Client: The target is a DUF4240 domain-containing protein from Cellulosimicrobium: MADRWRTEIDALLADDVSALERQVLADYEITDAELAEARDAYARCMSDRGLEADFGDGDGFSYGATQESQDAFRSASADPEAALDQIPTIADACADGTIWDIGLYYREMRSNPEGRSLLELWRECLESAGVDEIHDLTDQELQELVDDESYVPPPEVGTCVS

The starting antibody Fv, numbered sequentially along each chain, is: VH: QVQLQESGPGLVKPSETLSLTCTVSGGLSKGYEWSWVRQPPGKGLEWIGYIFSNGFAFYNPSLKSRLTISVDMSKSQFSLTLSSATAADTAVYYCARAGSSYSFDNEEYWGQGTLVTVSS VL: DIVMTQSPLSLPVTPGEPASISCRSSQSLKRRSRNSLLAWYLQKPGQSPQLLIYLASFQASGVPDRFSGSGSGTDFTLKISRVEAEDVGVYYCMQFMEYPLTFGQGTRLEIK

Predicted starting complex, target first:
């Protein structure tokens, strides 16, 4: 497992995550069954709020509302013309703690298991130039370092990273 | 490989309805935002709205009162109409297949774009 | 609406040199503790936009490794480690934190 994905998942788990997220992400592996469980949790959250989730061929999804639910949204709203504009916000809230991070890392860790990035090139170039303090940096810490406009690497690094 | 192609009149008179169709090779798959974006000449990009394959659509509030996006699953097409056109609607119009903000799909496909001019 | 501000607006570069483009949002794009809802696009001359980076730092499929994104919250950077001639075009950042989706005004990258 690439350091990038471990670092990113560790940072997520250090925050207030759902019980589902903690269970699924703790071993740095997301199974098809765990993704299905996250999708079910999302669909239930949406259904409780009068919305229907519909998952596509791949890992994507869409949602909507029956005419009855749309009418209910309009009836409950102070501004019926804008009542349905809140639906994407509801969908986002349901995705938090269910499919958002689980779905993201399911795809990313399968399509890019080594977490390859410009950071690997930066790490190689800085180490070659004798910048020893990066040896213990996580990928996120290294990204923050190289993005810091006040950081001045050795001159040869500019050629190496190019 | 998904390909999108915009079609429709390149010239629209003021106060008339601007109408465009996007034809999608391979069909309108579930789970994507079938989107319209426009770019006035010499200016930046403006998101117009999108539709899911189930027909549920979301619109830029600045255009919402004049805007309809629709799908025709049998023709693998989604369409844009913008009523009461003005010169401000002159732009290159792009259709695109985008993932949602929390989609697992890291690929987007865009049409080549079509210029629509609103002029007398 | 979230306003996206890019800097610089024009970026002449020498081939083989690194390049850096800044994007700032009028409010935080951070969802939860870590993910920022920011994408980068390249529009090459005469072409439609193409997605380069999503969620601030995730490379889109088929994008060369020389493109990387970073930043969080309100300040974001796109870096090109070694500019090639085919990288010429206009770079846009876009937020997808809230609707309407909004783009930066663009950064035109040109070869000196």
């Amino acid at each position: 497992m690439a350091d990038r994905w471990r670092t990113e998942i560790d940072a997520l788990l250090a925050d207030d995550v759902s019980a589902l997220e903690r269970q699924v992400l703790a071993d740095y592996e997301i199974t098809d069954a765990e993704l299905a469980e996250a999708r079910d949790a999302y669909a239930r959250c949406m259904s409780d709020r009068g919305l229907e989730a519909d998952f596509g061929d791949g890992d994507g999804f869409s949602y909507g509302a029956t005419q009855e639910s749309q009418d209910a949204f309009r009836s409950a709203s102070a501004d019926p013309e804008a009542a349905l504009d809140q639906i994407p916000t509801i969908a986002d809230a349901c995705a938090d703690g269910t499919i958002w991070d689980i779905g993201l890392y399911y795809r990313e860790m399968r399509s890019n298991p080594e977490g390859r990035s410009l950071l690997e090139l930066w790490r190689e170039c800085l180490e070659s130039a004798g910048v020893d303090e990066i040896h213990d940096l996580t990928d996120q810490e290294l990204q923050e370092l190289v993005d810091d406009e006040s950081y001045v690497p050795p001159p040869e690094v500019g050629t190496c990273v190019s | 490989q998904v390909q999108l192609q915009e079609s429709g009149p390149g010239l629209v008179k003021p106060s008339e309805t601007l109408s465009l169709t996007c034809t999608v090779s391979g069909g309108l798959s579930k789970g994507y935002e079938w989107s319209w974006v426009r770019q006035p000449p010499g200016k930046g990009l403006e998101w117009i709205g999108y539709i899911f394959s189930n027909g549920f659509a979301f619109y830029n509030p600045s255009l919402k009162s004049r805007l309809t996006i629709s799908v025709d699953m049998s023709k693998s097409q989604f369409s844009l109409t913008l009523s009461s056109a003005t010169a401000a609607d002159t732009a290159v119009y792009y259709c695109a297949r985008a993932g949602s903000s929390y989609s697992f799909d890291n690929e987007e496909y865009w049409g080549q774009g079509t210029l629509v001019t609103v002029s007398s | 609406d979230i306003v996206m501000t890019q800097s610089p607006l024009s970026l002449p570069v020498t081939p083989g040199e690194p390049a850096s483009i800044s994007c700032r949002s009028s409010q935080s794009l951070k969802r939860r503790s870590r993910n920022s809802l920011l994408a980068w696009y390249l529009q090459k001359p005469g072409q439609s936009p193409q997605l380069l980076i999503y969620l601030a730092s995730f490379q889109a499929s088929g994008v060369p490794d020389r493109f990387s994104g970073s930043g969080s919250g309100t300040d974001f950077t796109l870096k090109i480690s070694r500019v090639e001639a085919e990288d010429v075009g206009v770079y846009y950042c876009m937020q997808f934190m809230e609707y309407p989706l909004t783009f930066g005004q663009g950064t035109r990258l040109e070869i000196k």

Consultant: Every structure, gain, loss and tie here is a computational estimate, not a measurement.

Client: With H: and L: marking the antibody's chains and target residues unprefixed, is the H:K30S/H:S101F/H:N106L variant predicted to bind better?

Consultant: Yes, predicted better, and it becomes the parent sequence. H:L106 packs against R107, which the asparagine only grazed. Position H:30 gives up its salt bridge to D54, and H:101 leaves W100. New packing may outweigh those losses, but no single swap can take the credit.

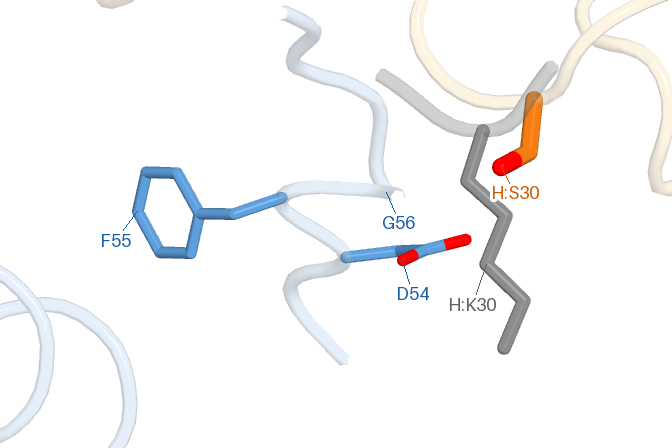
H:K30S beside D54 and G56, with the old side chain gray, the new one orange and target residues blue. Throughout, dashed lines are the polar contacts of just the one model drawn; the description keeps to bonds found in a majority of the models.

Client: Rate L:R31T/L:N35Q: helps, hurts, or neutral?

Consultant: Hurts, by prediction. L:Q35 gains packing on L104, but L:T31 keeps only the W100 contact, losing the arginine's salt bridges to D92 and D96. A short, neutral side chain probably serves that acidic patch poorly.

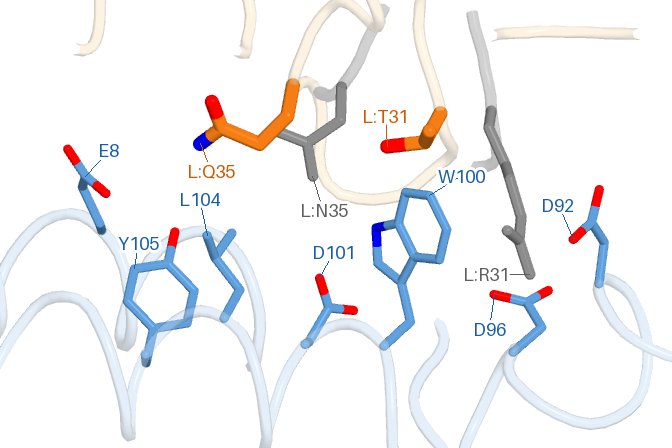
L:R31T/L:N35Q with D92, D96, W100 and L104.

Client: What is the expected effect of H:Y102W on binding?

Consultant: Essentially none is expected, so the tyrosine stays. Tryptophan covers the same hydrophobic residues, F61, A95, I99 and W100. The hydrogen bond to D92 disappears, suggesting that it is dispensable.

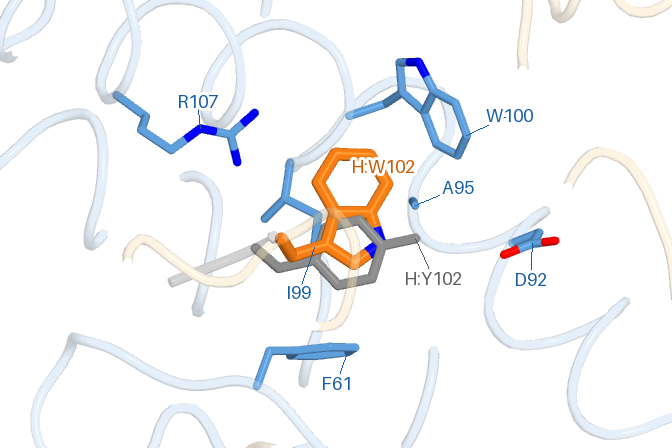
H:Y102W among F61, D92, A95, I99 and W100.

Client: If we make H:N54Y/L:S33A, do we lose affinity?

Consultant: Yes, predicted affinity falls sharply. H:Y54 keeps the hydrogen bond to Y63's backbone, adds one to G64's and packs on both. However, L:A33 cannot hydrogen-bond to D15 as serine did, and H:F56 loses A65. The added ring may unsettle its neighbors, though either swap could be responsible.

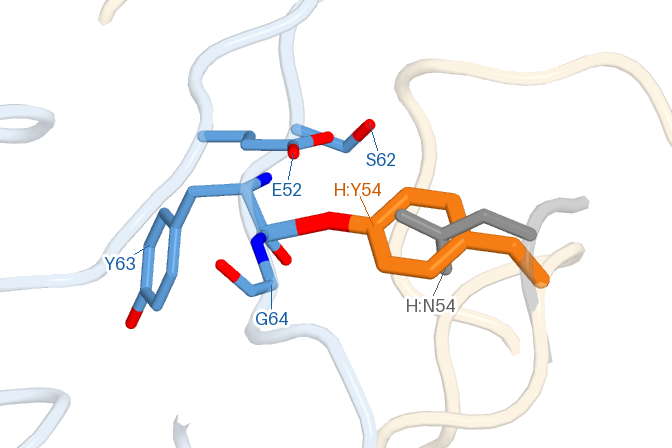
H:N54Y alongside S62, Y63 and G64.

Client: Would L:R34Y/L:N35Y/L:Y54N disrupt binding?

Consultant: No, modelled binding looks undisturbed, and the parent sequence stands. Position L:34 trades L12 for E8 and A11, while L:Y35 hydrogen-bonds to D101 and rests against L104. Position L:54 loses its hydrogen bond to E108, so gains and losses may cancel.

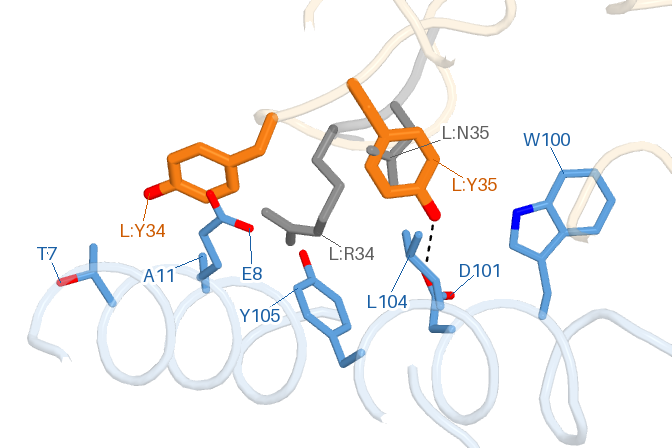
L:R34Y/L:N35Y near E8, A11, D101 and L104, with the old binder overlaid on the new pose.

Client: Does H:F52R/L:R34M reduce the binder's hold on the target?

Consultant: Yes, the predicted hold is greatly reduced. H:R52 keeps the phenylalanine's contact with Y63 but loses S62, position L:34 moves from L12 to E8, and the binder shifts. Since L:34 has tolerated another replacement, I suspect the charge placed against this uncharged stretch of strand.

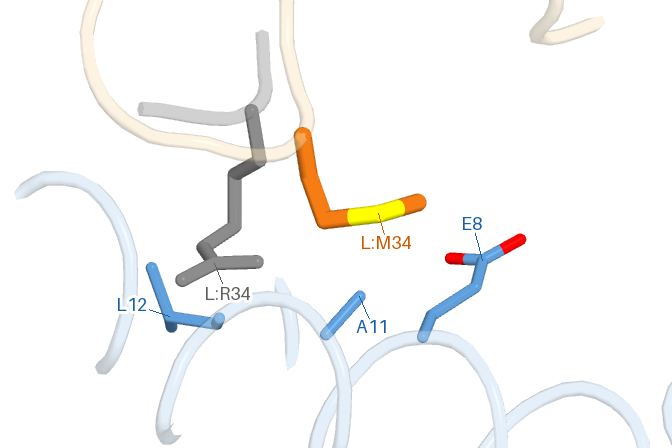
L:R34M near E8, A11 and L12, with the old binder overlaid on the new pose.

Client: Is H:Y32V/H:Y102F/L:R34E predicted to be the better binder?

Consultant: No, predicted worse. H:F102 retains the hydrophobic contacts without the D92 hydrogen bond, and H:32 remains marginal. L:E34 loses L12 and only brushes A11. Adding negative charge against so acidic a target may be the cost.

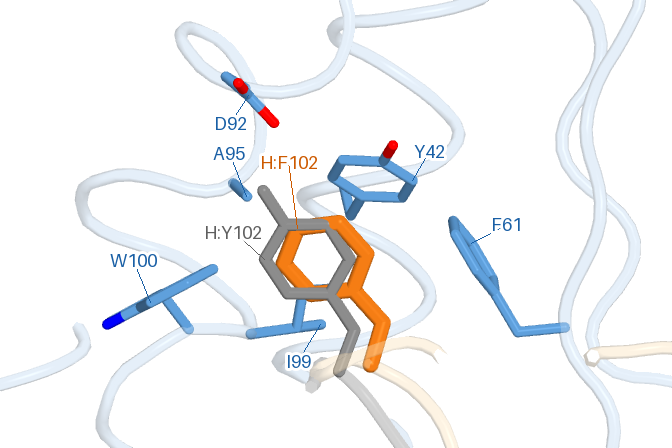
H:Y102F among F61, D92, I99 and W100.

Client: Rate H:S30G/L:Y99P: helps, hurts, or neutral?

Consultant: It is predicted to hurt. Proline removes the tyrosine's packing on P88. Position H:30 makes little contact either way, but glycine may loosen its loop. Hydrogen bonds to the backbones of Y63 and D59 also vanish elsewhere.

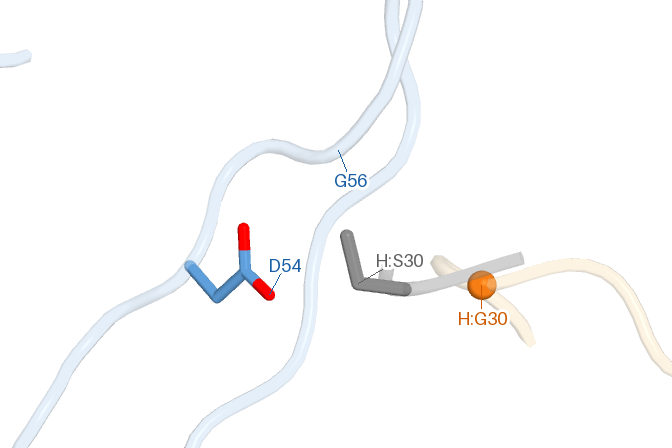
H:S30G near D54 and G56.

Client: What effect should I expect from H:F56Q/H:L106Q/L:R31M?

Consultant: It is expected to diminish binding greatly. H:Q56 hydrogen-bonds to A65's backbone but loses the ring's packing on Q70 and I87. H:Q106 scarcely reaches R107, and L:M31 touches D96 and W100 without any salt bridge. The binder shifts, plausibly because several anchors weaken together.

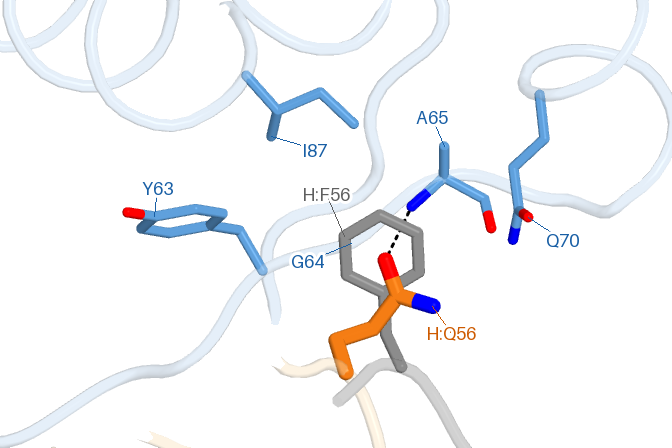
H:F56Q with G64, A65, Q70 and I87.

Client: If we make L:R31L/L:L55Y, do we lose affinity?

Consultant: Yes, computed affinity falls. L:Y55 keeps W100 and L104 and adds a hydrogen bond to W100, but L:L31 cannot pair with D92 or D96, and the binder sits differently. Hydrophobic contact seems a poor substitute for those salt bridges.

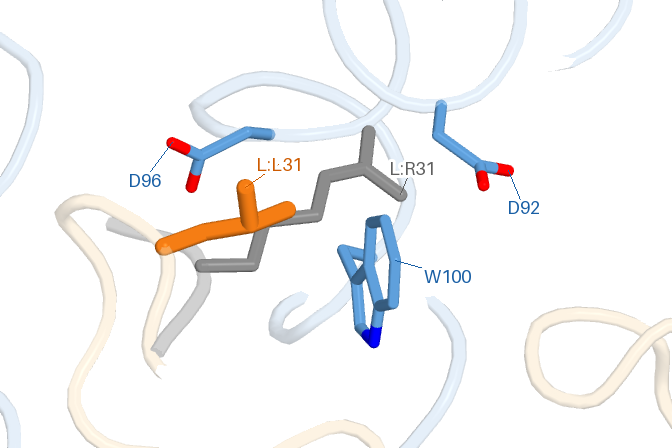
L:R31L near D92, D96 and W100, with the old binder overlaid on the new pose.

Client: Would H:F58Y/L:R31K disrupt binding?

Consultant: Yes, predicted binding weakens. H:Y58 keeps P88 and exchanges Y63 for D85. L:K31 preserves the positive charge and W100 contact, yet loses the salt bridges. Arginine's longer reach and forked tip may matter, although the other swap clouds that inference.

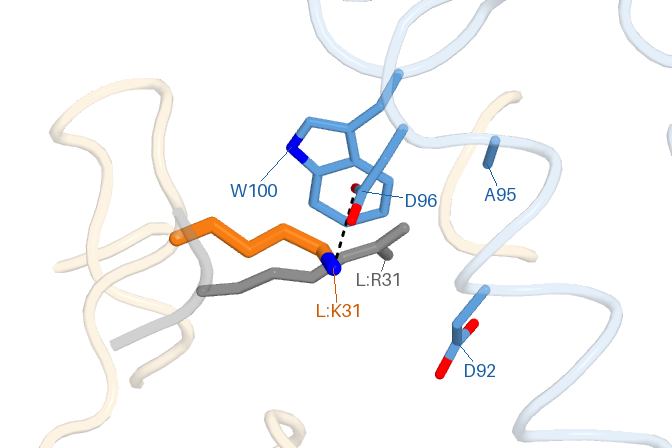
L:R31K with D92, D96 and W100.

Client: Does H:S29I loosen the hold on the target?

Consultant: No, the predicted hold becomes firmer, and this variant is now the parent sequence. Neither side chain steadily touches the target, so direct contacts don't explain it. Isoleucine may reshape the surrounding loops: H:Y50 gains a hydrogen bond to Y63, H:F56 moves onto Y63, and H:F58 moves to D85.

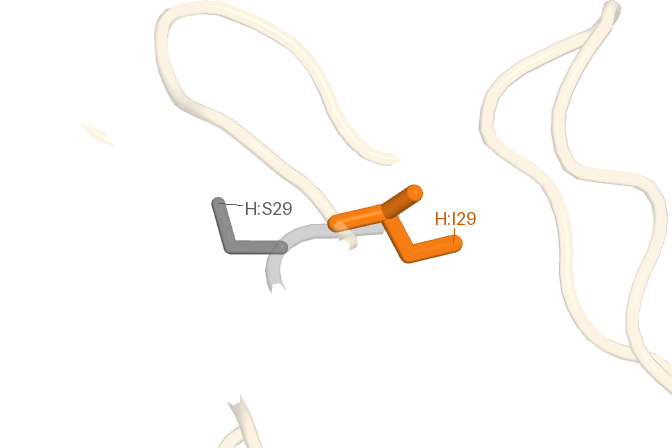
H:S29I, with no target residue near enough to draw.

Client: Is H:F58D/L:R34K/L:L37R predicted to bind better?

Consultant: No, predicted worse. H:D58 puts a negative charge beside D85, where the ring used to pack, and likely repels it. L:K34 loses L12 and the hydrogen bond to A11's backbone. L:R37 keeps W100 and adds a salt bridge to D92, apparently too little compensation.

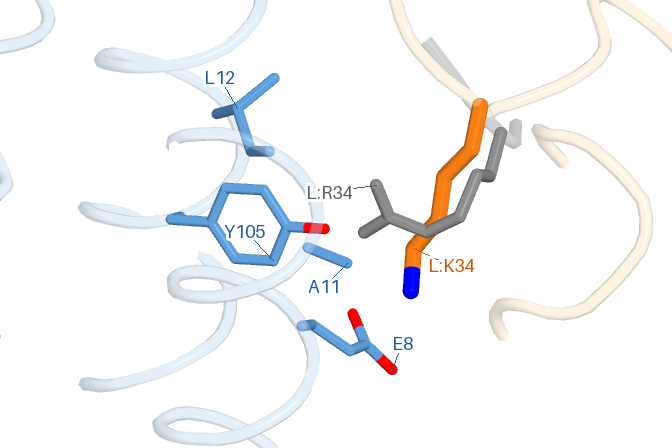
L:R34K near E8, A11 and L12.

Client: Rate H:F52L/H:N54S: helps, hurts, or neutral?

Consultant: Helps, by prediction, and both swaps are kept. H:L52 stays on Y63 while releasing S62. Position H:54 moves its hydrogen bond from Y63's backbone to A65's and packs on G64 and A65. Smaller side chains may let the heavy chain settle closer, consistent with new contacts from H:L28 to D57 and H:G31 to D54.

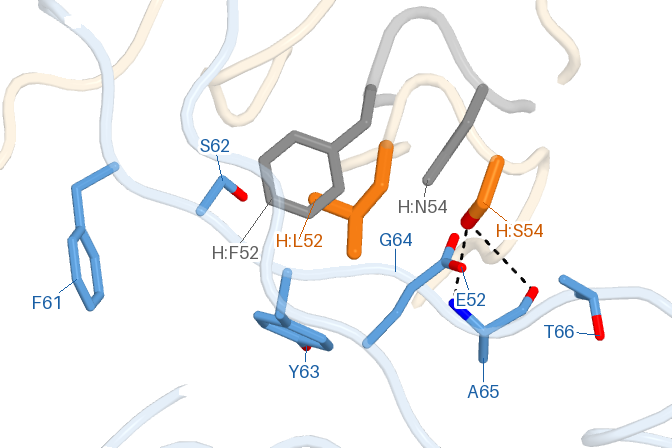
H:F52L/H:N54S along S62, Y63, G64 and A65.

Client: Which design comes out best overall?

Consultant: The one carrying H:S29I/H:K30S/H:F52L/H:N54S/H:S101F/H:N106L, with the light chain unchanged. It is predicted to be far better than the start, with a confidently modelled interface: VH: QVQLQESGPGLVKPSETLSLTCTVSGGLISGYEWSWVRQPPGKGLEWIGYILSSGFAFYNPSLKSRLTISVDMSKSQFSLTLSSATAADTAVYYCARAGSFYSFDLEEYWGQGTLVTVSS VL: DIVMTQSPLSLPVTPGEPASISCRSSQSLKRRSRNSLLAWYLQKPGQSPQLLIYLASFQASGVPDRFSGSGSGTDFTLKISRVEAEDVGVYYCMQFMEYPLTFGQGTRLEIK

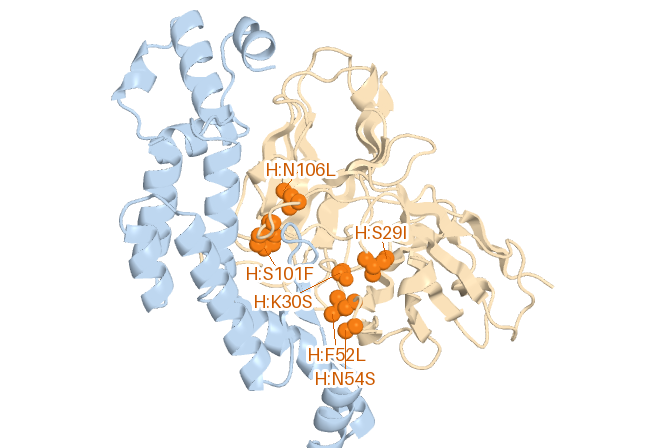
The final complex, with the target pale blue, the binder pale orange and side chains changed from the start as orange spheres.

Client: What does this target want from a binder?

Consultant: The predictions favor hydrophobic cover around W100, L104 and R107, supplied in the final design by H:F101, H:L106, L:L37 and L:L55. They also favor an aromatic ring at H:102 against F61 and I99, where tyrosine and tryptophan fare alike. At the neighboring acidic patch, they favor arginine at L:31, which ends up paired with D96. Threonine, methionine, leucine and lysine there all accompany losses, though always alongside other swaps.

Along Y63 to A65, the favored combination is leucine at H:52 with a small hydrogen-bonding serine at H:54. Rings at H:56, H:58 and L:99 cover the surface around P88, and isoleucine at H:29 appears to help indirectly.

With the caution that these swaps come in groups, the predictions argue against arginine at H:52, a bulky ring at H:54, acidic residues at H:58 or L:34, and removing the rings at H:56 or L:99.